The target is a bacterial DUF4926 domain-containing protein, or possibly a single domain of it. Its binding site is a surface of β-strands and adjoining loops, where hydrophobic side chains lie among charged ones.

Target sequence: MSPQEHDGVRLLRPLPQYDLAVGAQGTVVMVYHKPGLPPAYEVEFADDDGLTQALVTLKDEDVEVTWRADT

The binder is an antibody Fv, with this starting sequence: VH: EVQLVQSGAEVKKPGASVKVSCKASGYTPDFLIIHWVRQAPGQGLEWIGYIFLELEFTTYRRKFQGRVTMTADTSTSTVYMELSSLRSEDTAVYYCARPLEGRLAFAYWGQGTLVTVSS VL: DVQVTQSPSSLSASVGDRVTITCRSSQSVPRYSRKHQLSWYLHKPGKAPQLLIYEASTRASGVPDRFSGSGSGTDFTLTISSLQPEDFATYYCQQNSVRGSTFGQGTKVEIK

Structure prediction before any mutation:
């Protein structure tokens, strides 16, 4: 399932520079797609207390969709 | 240490094009995003657009669409901004800028490139 | 399109004064991770702009604590609690999103 804007995703590789482990939950805020190139995703991460925050550009293989709003 | 070094000043005639370069060093993330901002004499800062080097994905302010083209050379960590069909009101200092890692705020700025358009 | 308006456009002040600059966006400023994407910059002639405040209220590294930011939604404020000689400059607010950015028109702070 390809990520779309507003999807909930989980991280599939660690991002130690942001203290984010595999399984960290994020939200897709933008999809970057140019014909002939693989897509990339801008993902916002925050921990439960709101102290760890990052906007990270990730590839398709870095994330997995965990939640999507109903139509 | 993050640094952005821009090409030197340019003098152009109306109707010409200018191409300004911005070389990033100290770069560590998988994706480098570079924004362009200008300031005309006596005016405020004006955002032009951005490019992701590795994706060659660009977004331009509507005012500049059709006149601005941003390109990248990932092997040298360099972006280029080309502005065409120059007019006297395009006279400005052009800055490249890079966000704080994981944020949107522009923490790192190039030294600026003066572009003068005169007949 | 988003318009960002600063007030005042210019002001005269003395060293030691408390200075307040406001920034109003025509649309609610985007929030990512519950943080308003509103930044403040200092700009002096011949130099690149310097980031002072990001995410409405977070001071950038190395910025003195006399600079503070506040606000939410569409209305934001930069406060300089005690103006210093190096603070005479033009100040810009900036609204950001993943889709683009808009600067306010600037506020020039001049010595009285």
């Amino acid at each position: 399932m390809s990520p779309q804007e507003h999807d909930g995703v989980r991280l599939l590789r660690p991002l130690p520079q942001y203290d984010l482990a595999v399984g960290a939950q994020g939200t897709v805020v933008m999809v970057y797609h140019k014909p002939g190139l693989p897509p990339a995703y801008e993902v916002e991460f925050a921990d439960d207390d709101g102290l760890t925050q990052a906007l990270v550009t990730l590839k398709d293989e870095d994330v997995e969709v965990t939640w999507r709003a109903d139509t | 240490e993050v640094q952005l070094v821009q090409s030197g000043a340019e003098v152009k005639k109306p109707g010409a094009s200018v191409k300004v370069s911005c070389k990033a060093s100290g770069y560590t993330p998988d994706f480098l995003i570079i924004h362009w901002v200008r300031q005309a004499p006596g005016q405020g800062l004006e955002w032009i657009g951005y490019i992701f080097l590795e994706l060659e994905f660009t977004t331009y302010r509507r005012k500049f669409q059709g006149r601005v083209t941003m390109t990248a050379d990932t092997s040298t960590s360099t972006v280029y901004m080309e502005l065409s069909s120059l007019r006297s009101e395009d006279t400005a200092v052009y800055y490249c800028a890079r966000p704080l890692e994981g944020r949107l705020a522009f923490a790192y700025w190039g030294q600026g490139t003066l572009v003068t358009v005169s007949s | 399109d988003v318009q960002v308006t600063q007030s005042p456009s210019s002001l005269s002040a003395s060293v030691g004064d408390r200075v307040t600059i406001t920034c109003r966006s025509s649309q609610s400023v985007p929030r990512y991770s519950r943080k308003h994407q509103l930044s403040w910059y200092l700009h002096k002639p011949g130099k690149a702009p310097q980031l002072l405040i990001y995410e409405a209220s977070t001071r950038a590294s190395g910025v003195p604590d006399r600079f503070s930011g506040s606000g939410s939604g569409t209305d934001f404020t930069l406060t300089i609690s005690s103006l210093q000689p190096e603070d005479f400059a033009t100040y810009y607010c900036q609204q950001n999103s993943v889709r683009g950015s808009t600067f306010g028109q600037g506020t020039k702070v001049e010595i009285k």

Binder residues are labelled HC (heavy chain) or LC (light chain), and unlabelled numbered residues belong to the target. Numbering is sequential along each chain. All structures and outcomes are computed predictions, with no laboratory measurement behind them.

Initially, CDR-H2 covers target Met30 and Tyr32, CDR-H3 and CDR-L1 meet at Leu55, and salt bridges reach Glu5 and Arg13. Each round makes one mutation in the parent sequence, the best design so far, and only improvements are carried forward.

## Round 1: HC F57P

Next to the parent sequence, the HC F57P variant is predicted to bind worse. In CDR-H2, HC Phe57 rests against Met30 and Tyr32, whereas proline only grazes Lys34. Losing the aromatic ring probably costs more than a new contact between HC Phe31 and Leu58 returns.

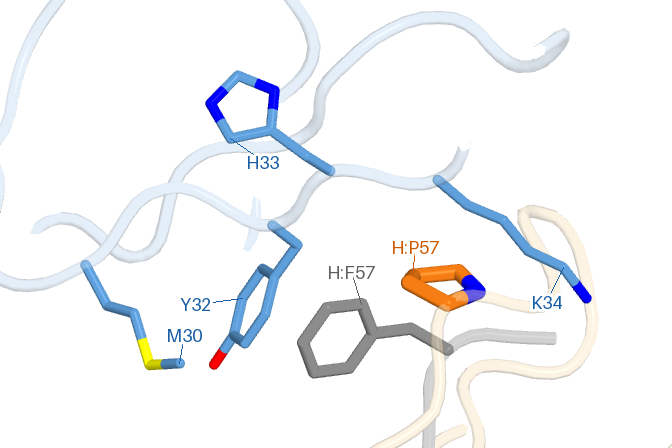
HC F57P near Met30, Tyr32 and Lys34, with the old side chain gray, the new one orange and target residues blue. Here and below, any dashes link polar atoms that lie close in one sampled model; the text counts only contacts that most of the models share.

## Round 2: LC R99K

LC R99K seems to leave predicted affinity intact. Lysine keeps both the salt bridge to Glu5 and the packing against Met30, suggesting that either long, positively charged side chain suits this CDR-L3 position.

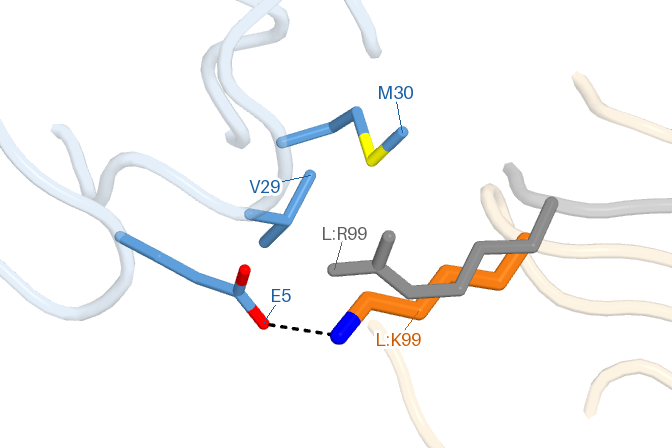
LC R99K with target Glu5, Val29 and Met30.

## Round 3: HC F106L

Judged against the parent sequence, HC F106L confers essentially no change in modelled binding. Neither side chain makes lasting contact with the target from this CDR-H3 position, which may explain the tolerance.

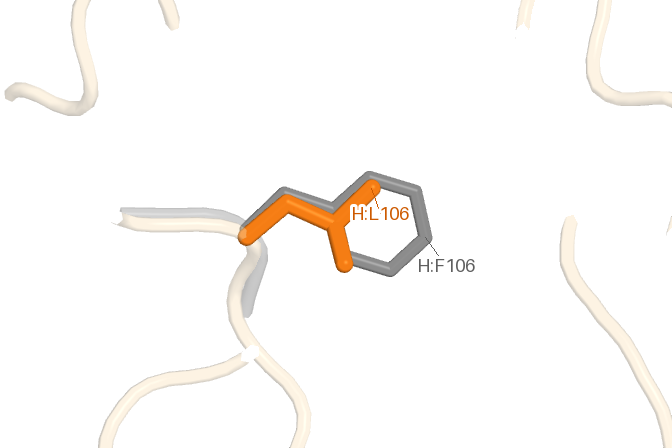
HC F106L, with no target residue near enough to show.

## Round 4: HC G102V

For the HC G102V variant, computed binding is far worse. HC Gly102 in CDR-H3 forms a backbone-to-backbone hydrogen bond with Leu55, a close approach that branched valine may obstruct. The variant cannot be placed reliably on the target, so its contacts cannot confirm this.

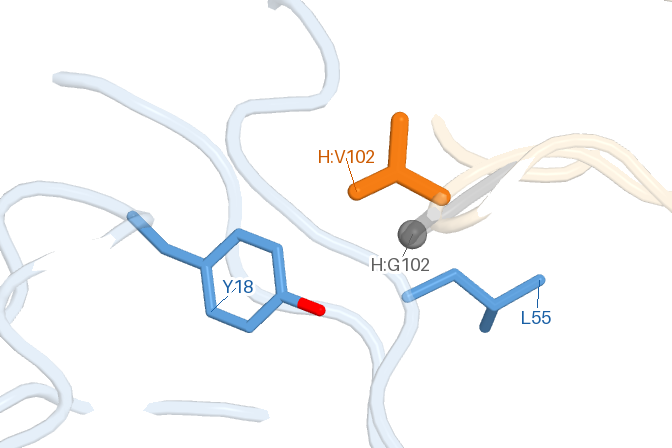
HC G102V with target Tyr18 and Leu55.

## Round 5: HC R103L

The modelled interface after HC R103L is plausibly less stable. This CDR-H3 arginine only brushes Gln53, and leucine holds no persistent contact. Nearby HC Glu101 loses its packing against Tyr18, so a shift in the loop may be responsible, despite a new salt bridge from HC Glu56 to Lys34.

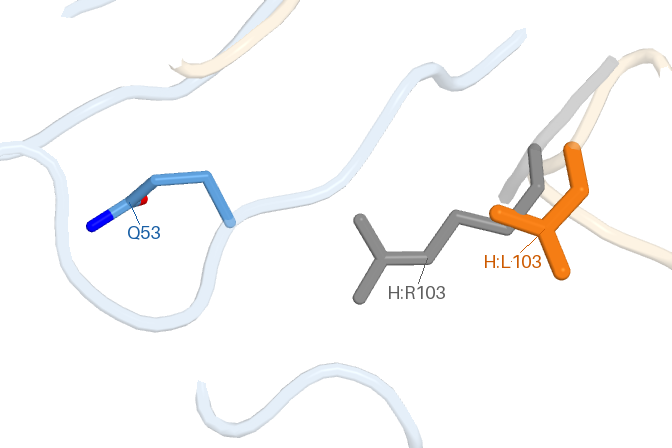
HC R103L with target Gln53.

## Round 6: HC D30W

With HC D30W in place, the target is predicted to be engaged about as well as by the parent sequence. This CDR-H1 position trades its salt bridge with Arg13 for packing against Lys59, while HC Glu56 gains a salt bridge to Lys34. The gains and losses may roughly cancel.

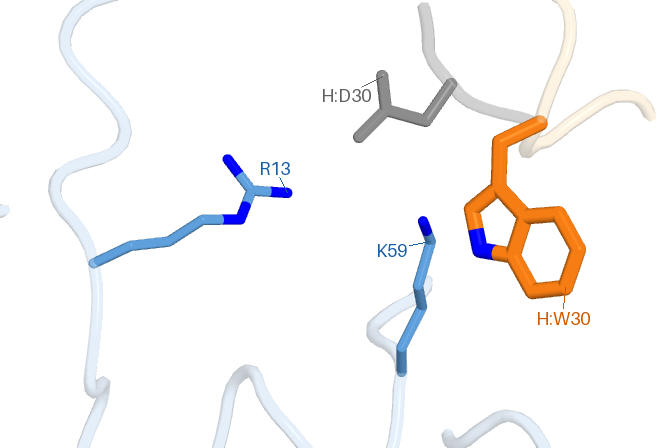
HC D30W with target Arg13 and Lys59.

## Round 7: HC R103Y

Compared with the parent sequence, the HC R103Y variant is expected to bind worse. Tyrosine skims Gln53, as arginine does, and also Leu55. LC Tyr32 loses its packing against Leu55, a disturbance that may outweigh its new contact with Glu44 and those of HC Phe31 with Ala40 and Leu58.

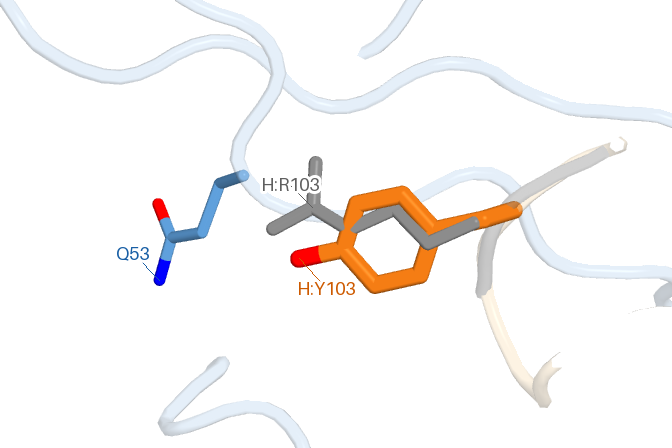
HC R103Y with target Gln53.

## Round 8: HC L55Y

HC L55Y appears to preserve predicted affinity. The CDR-H2 leucine contacts Tyr32 and Ala40. Tyrosine keeps these, adds His33, Lys34, Leu37 and Pro39, and hydrogen-bonds to the Pro38 backbone. The contacts do not explain why this wider footprint brings no benefit.

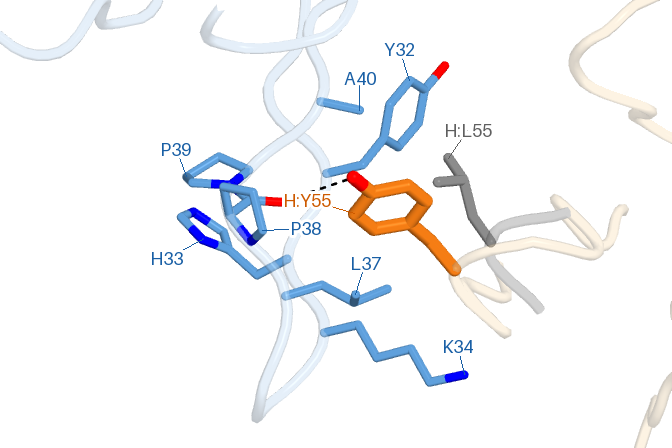
HC L55Y with target Tyr32 to Lys34 and Leu37 to Ala40.

## Round 9: HC L104V

Relative to the parent sequence, HC L104V confers no appreciable change in computed binding. The CDR-H3 leucine lies against Leu55, which the shorter valine scarcely reaches. Either this packing is dispensable, or gains such as a salt bridge from HC Glu56 to Lys34 compensate.

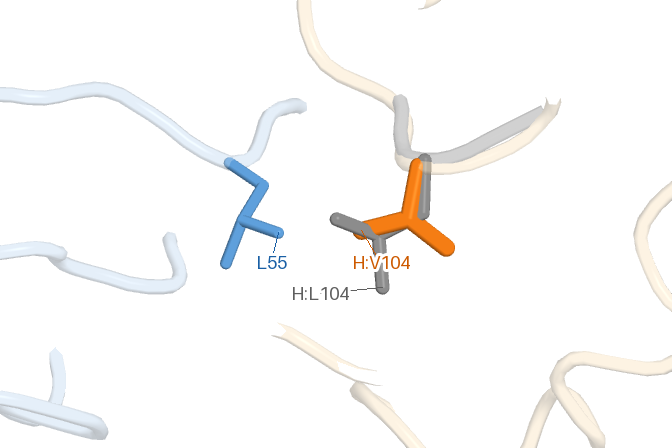
HC L104V with target Leu55.

## Round 10: HC F52T

The HC F52T variant is modelled to bind much as the parent sequence does. The CDR-H2 phenylalanine sits against Tyr32 and Thr57, while threonine retains only a glancing contact with Tyr32. The ring therefore seems to contribute little on balance.

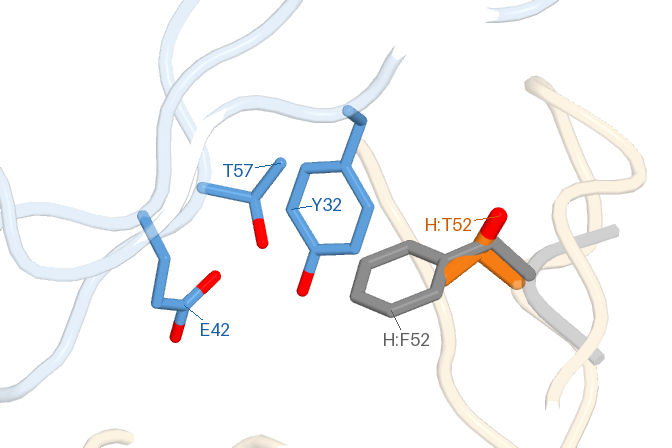
HC F52T with target Tyr32, Glu42 and Thr57.

## Round 11: HC G102D

After HC G102D, the predicted interface is plausibly less stable. Aspartate keeps the backbone hydrogen bond to Leu55 and adds packing against Tyr18, but LC Tyr32 no longer rests on Leu55. Together with the valine result, this suggests that a side chain is hard to accommodate here.

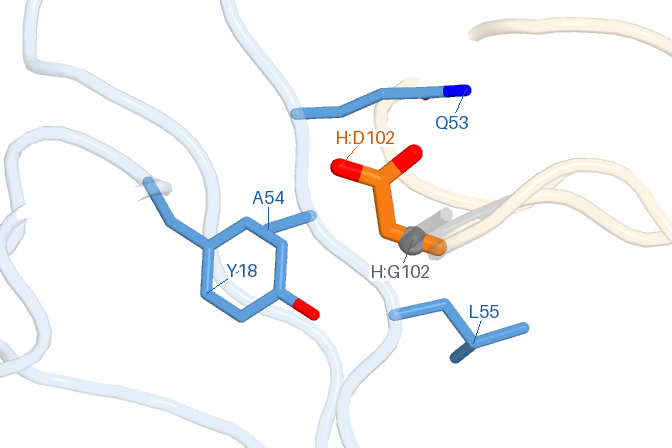
HC G102D with target Tyr18, Gln53, Ala54 and Leu55.

## Round 12: LC R99F

With LC R99F in place, modelled engagement of the target is worse. Phenylalanine preserves the Met30 contact but cannot form the salt bridge to Glu5. Since lysine keeps both and is tolerated, the positive charge probably matters.

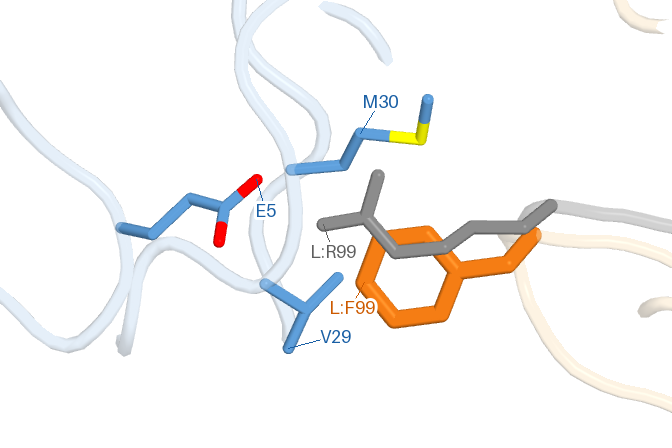
LC R99F with target Glu5, Val29 and Met30.

## Round 13: HC F57Y

Next to the parent sequence, the HC F57Y variant is predicted to bind about equally well. Tyrosine covers Met30 and Tyr32 just as phenylalanine does. The contrast with proline supports a preference for an aromatic ring.

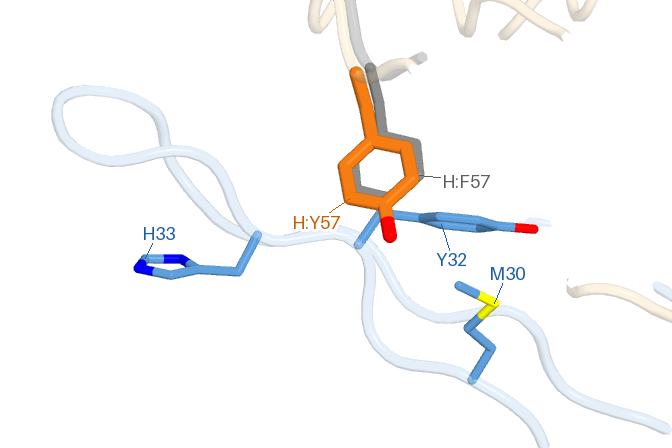
HC F57Y with target Met30, Tyr32 and His33.

## Round 14: LC S33L

LC S33L seems to enhance predicted affinity greatly. The CDR-L1 serine hydrogen-bonds to Glu44 and the Phe45 backbone. Leucine gives up these side-chain bonds, keeps the bond from its own backbone to Glu44, and settles against Gln53, Ala54 and Leu55. Neighbouring LC Arg34 also gains a salt bridge to Asp48. Burial of nonpolar strand surface, helped by this charge pair, probably outweighs hydrogen bonds for which water competes. This variant becomes the parent sequence.

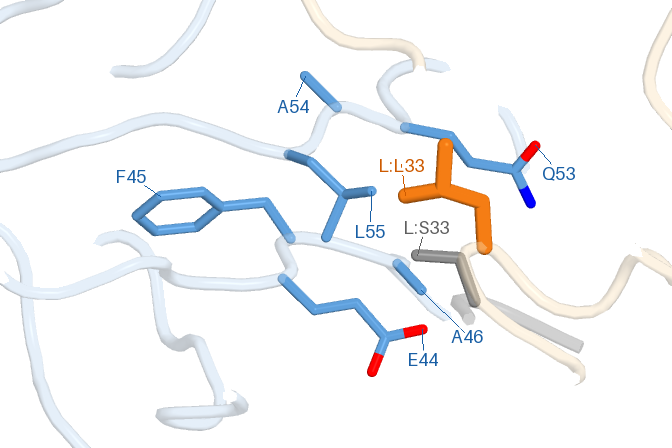
LC S33L with target Glu44 to Ala46 and Gln53 to Leu55.

## Round 15: HC R103T

Judged against the new parent sequence, HC R103T confers greatly diminished predicted binding. With LC Leu33 present, the arginine lies along Gln53 and hydrogen-bonds to its backbone, whereas threonine makes no sustained contact. Like leucine and tyrosine, it presumably lacks arginine's combination of flexible reach and hydrogen-bond donors.

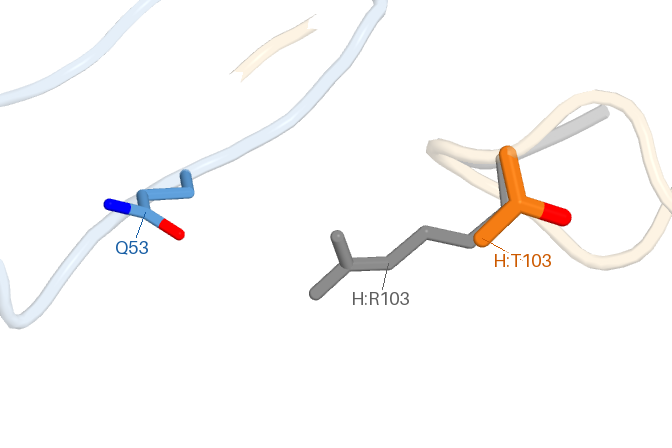
HC R103T with target Gln53.

## Round 16: HC L104Y

For the HC L104Y variant, modelled binding is far worse. Tyrosine still contacts Leu55, but HC Gly102 and HC Arg103 lose their hydrogen bonds to Leu55 and Gln53, and HC Glu101 loses its packing against Tyr18. The bulkier ring probably displaces CDR-H3, and new CDR-L1 contacts with Gly50 and Thr52 do not compensate.

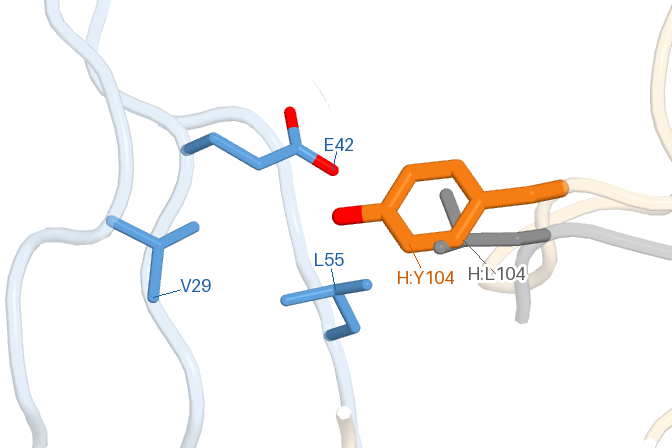
HC L104Y with target Val29, Glu42 and Leu55.

## Round 17: HC E54Q

The computed interface after HC E54Q is plausibly as stable as before. The CDR-H2 glutamate makes only marginal contact with Leu37, and glutamine has no consistent target partner, so this charge appears unimportant.

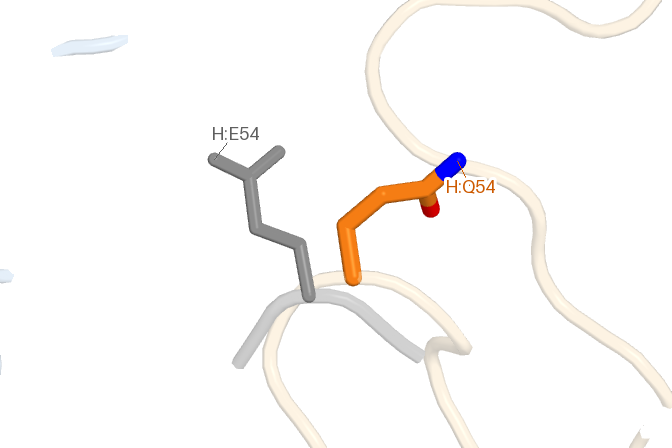
HC E54Q, with no target residue near enough to show.

## Round 18: HC F52L

With HC F52L in place, the target is predicted to be engaged better than by the parent sequence. Leucine keeps the Tyr32 contact and gives up Thr57. Meanwhile, HC Tyr50 comes to rest against Tyr32, and HC Leu55 exchanges Ala40 for Leu37. A medium-sized hydrophobic residue may let CDR-H2 fit more closely while retaining packing that threonine loses, although threonine is tested in an earlier parent sequence. The mutation is kept.

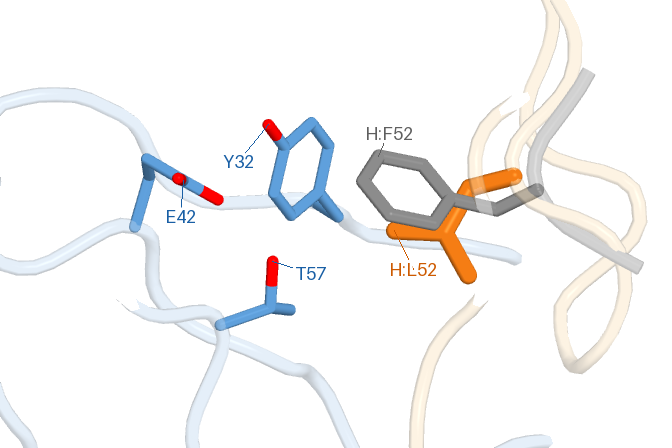
HC F52L with target Tyr32, Glu42 and Thr57.

## The resulting design and the target's preferences

The best design overall carries LC S33L and HC F52L. Its interface is modelled with confidence, and it is predicted to bind far better than the starting Fv.

Final sequence: VH: EVQLVQSGAEVKKPGASVKVSCKASGYTPDFLIIHWVRQAPGQGLEWIGYILLELEFTTYRRKFQGRVTMTADTSTSTVYMELSSLRSEDTAVYYCARPLEGRLAFAYWGQGTLVTVSS VL: DVQVTQSPSSLSASVGDRVTITCRSSQSVPRYLRKHQLSWYLHKPGKAPQLLIYEASTRASGVPDRFSGSGSGTDFTLTISSLQPEDFATYYCQQNSVRGSTFGQGTKVEIK

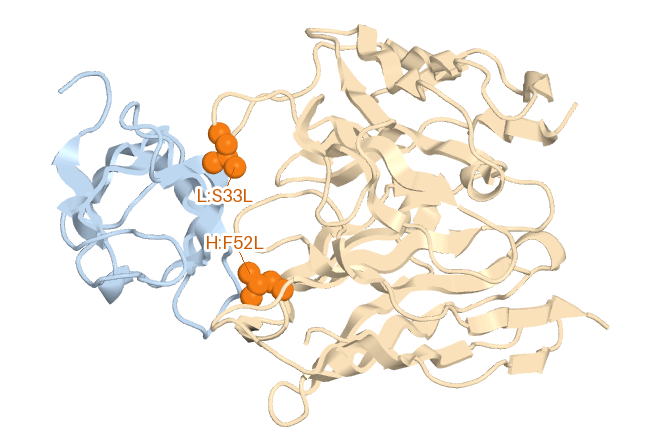
The whole final complex, with the target pale blue, the binder pale orange and the side chains changed by LC S33L and HC F52L as orange spheres.

The predictions favor a binder that fits closely along the target strand from Gln53 to Leu55. This means leucine at LC 33 to cover the strand, glycine at HC 102 to pair with its backbone, arginine at HC 103 to reach Gln53, and a modest aliphatic residue at HC 104. Around target Met30 and Tyr32, they favor an aromatic ring at HC 57, leucine at HC 52, and arginine or lysine at LC 99 to pair with Glu5. HC positions 30, 54, 55 and 106 each tolerate the one substitution tried, without gain.

The predictions argue against adding a side chain at HC 102, replacing HC Arg103, placing a bulky ring at HC 104 or proline at HC 57, and removing the charge at LC 99. Extra contacts alone do not ensure better predicted binding, particularly when they come at the expense of the CDR-H3 hydrogen bonds to the target backbone.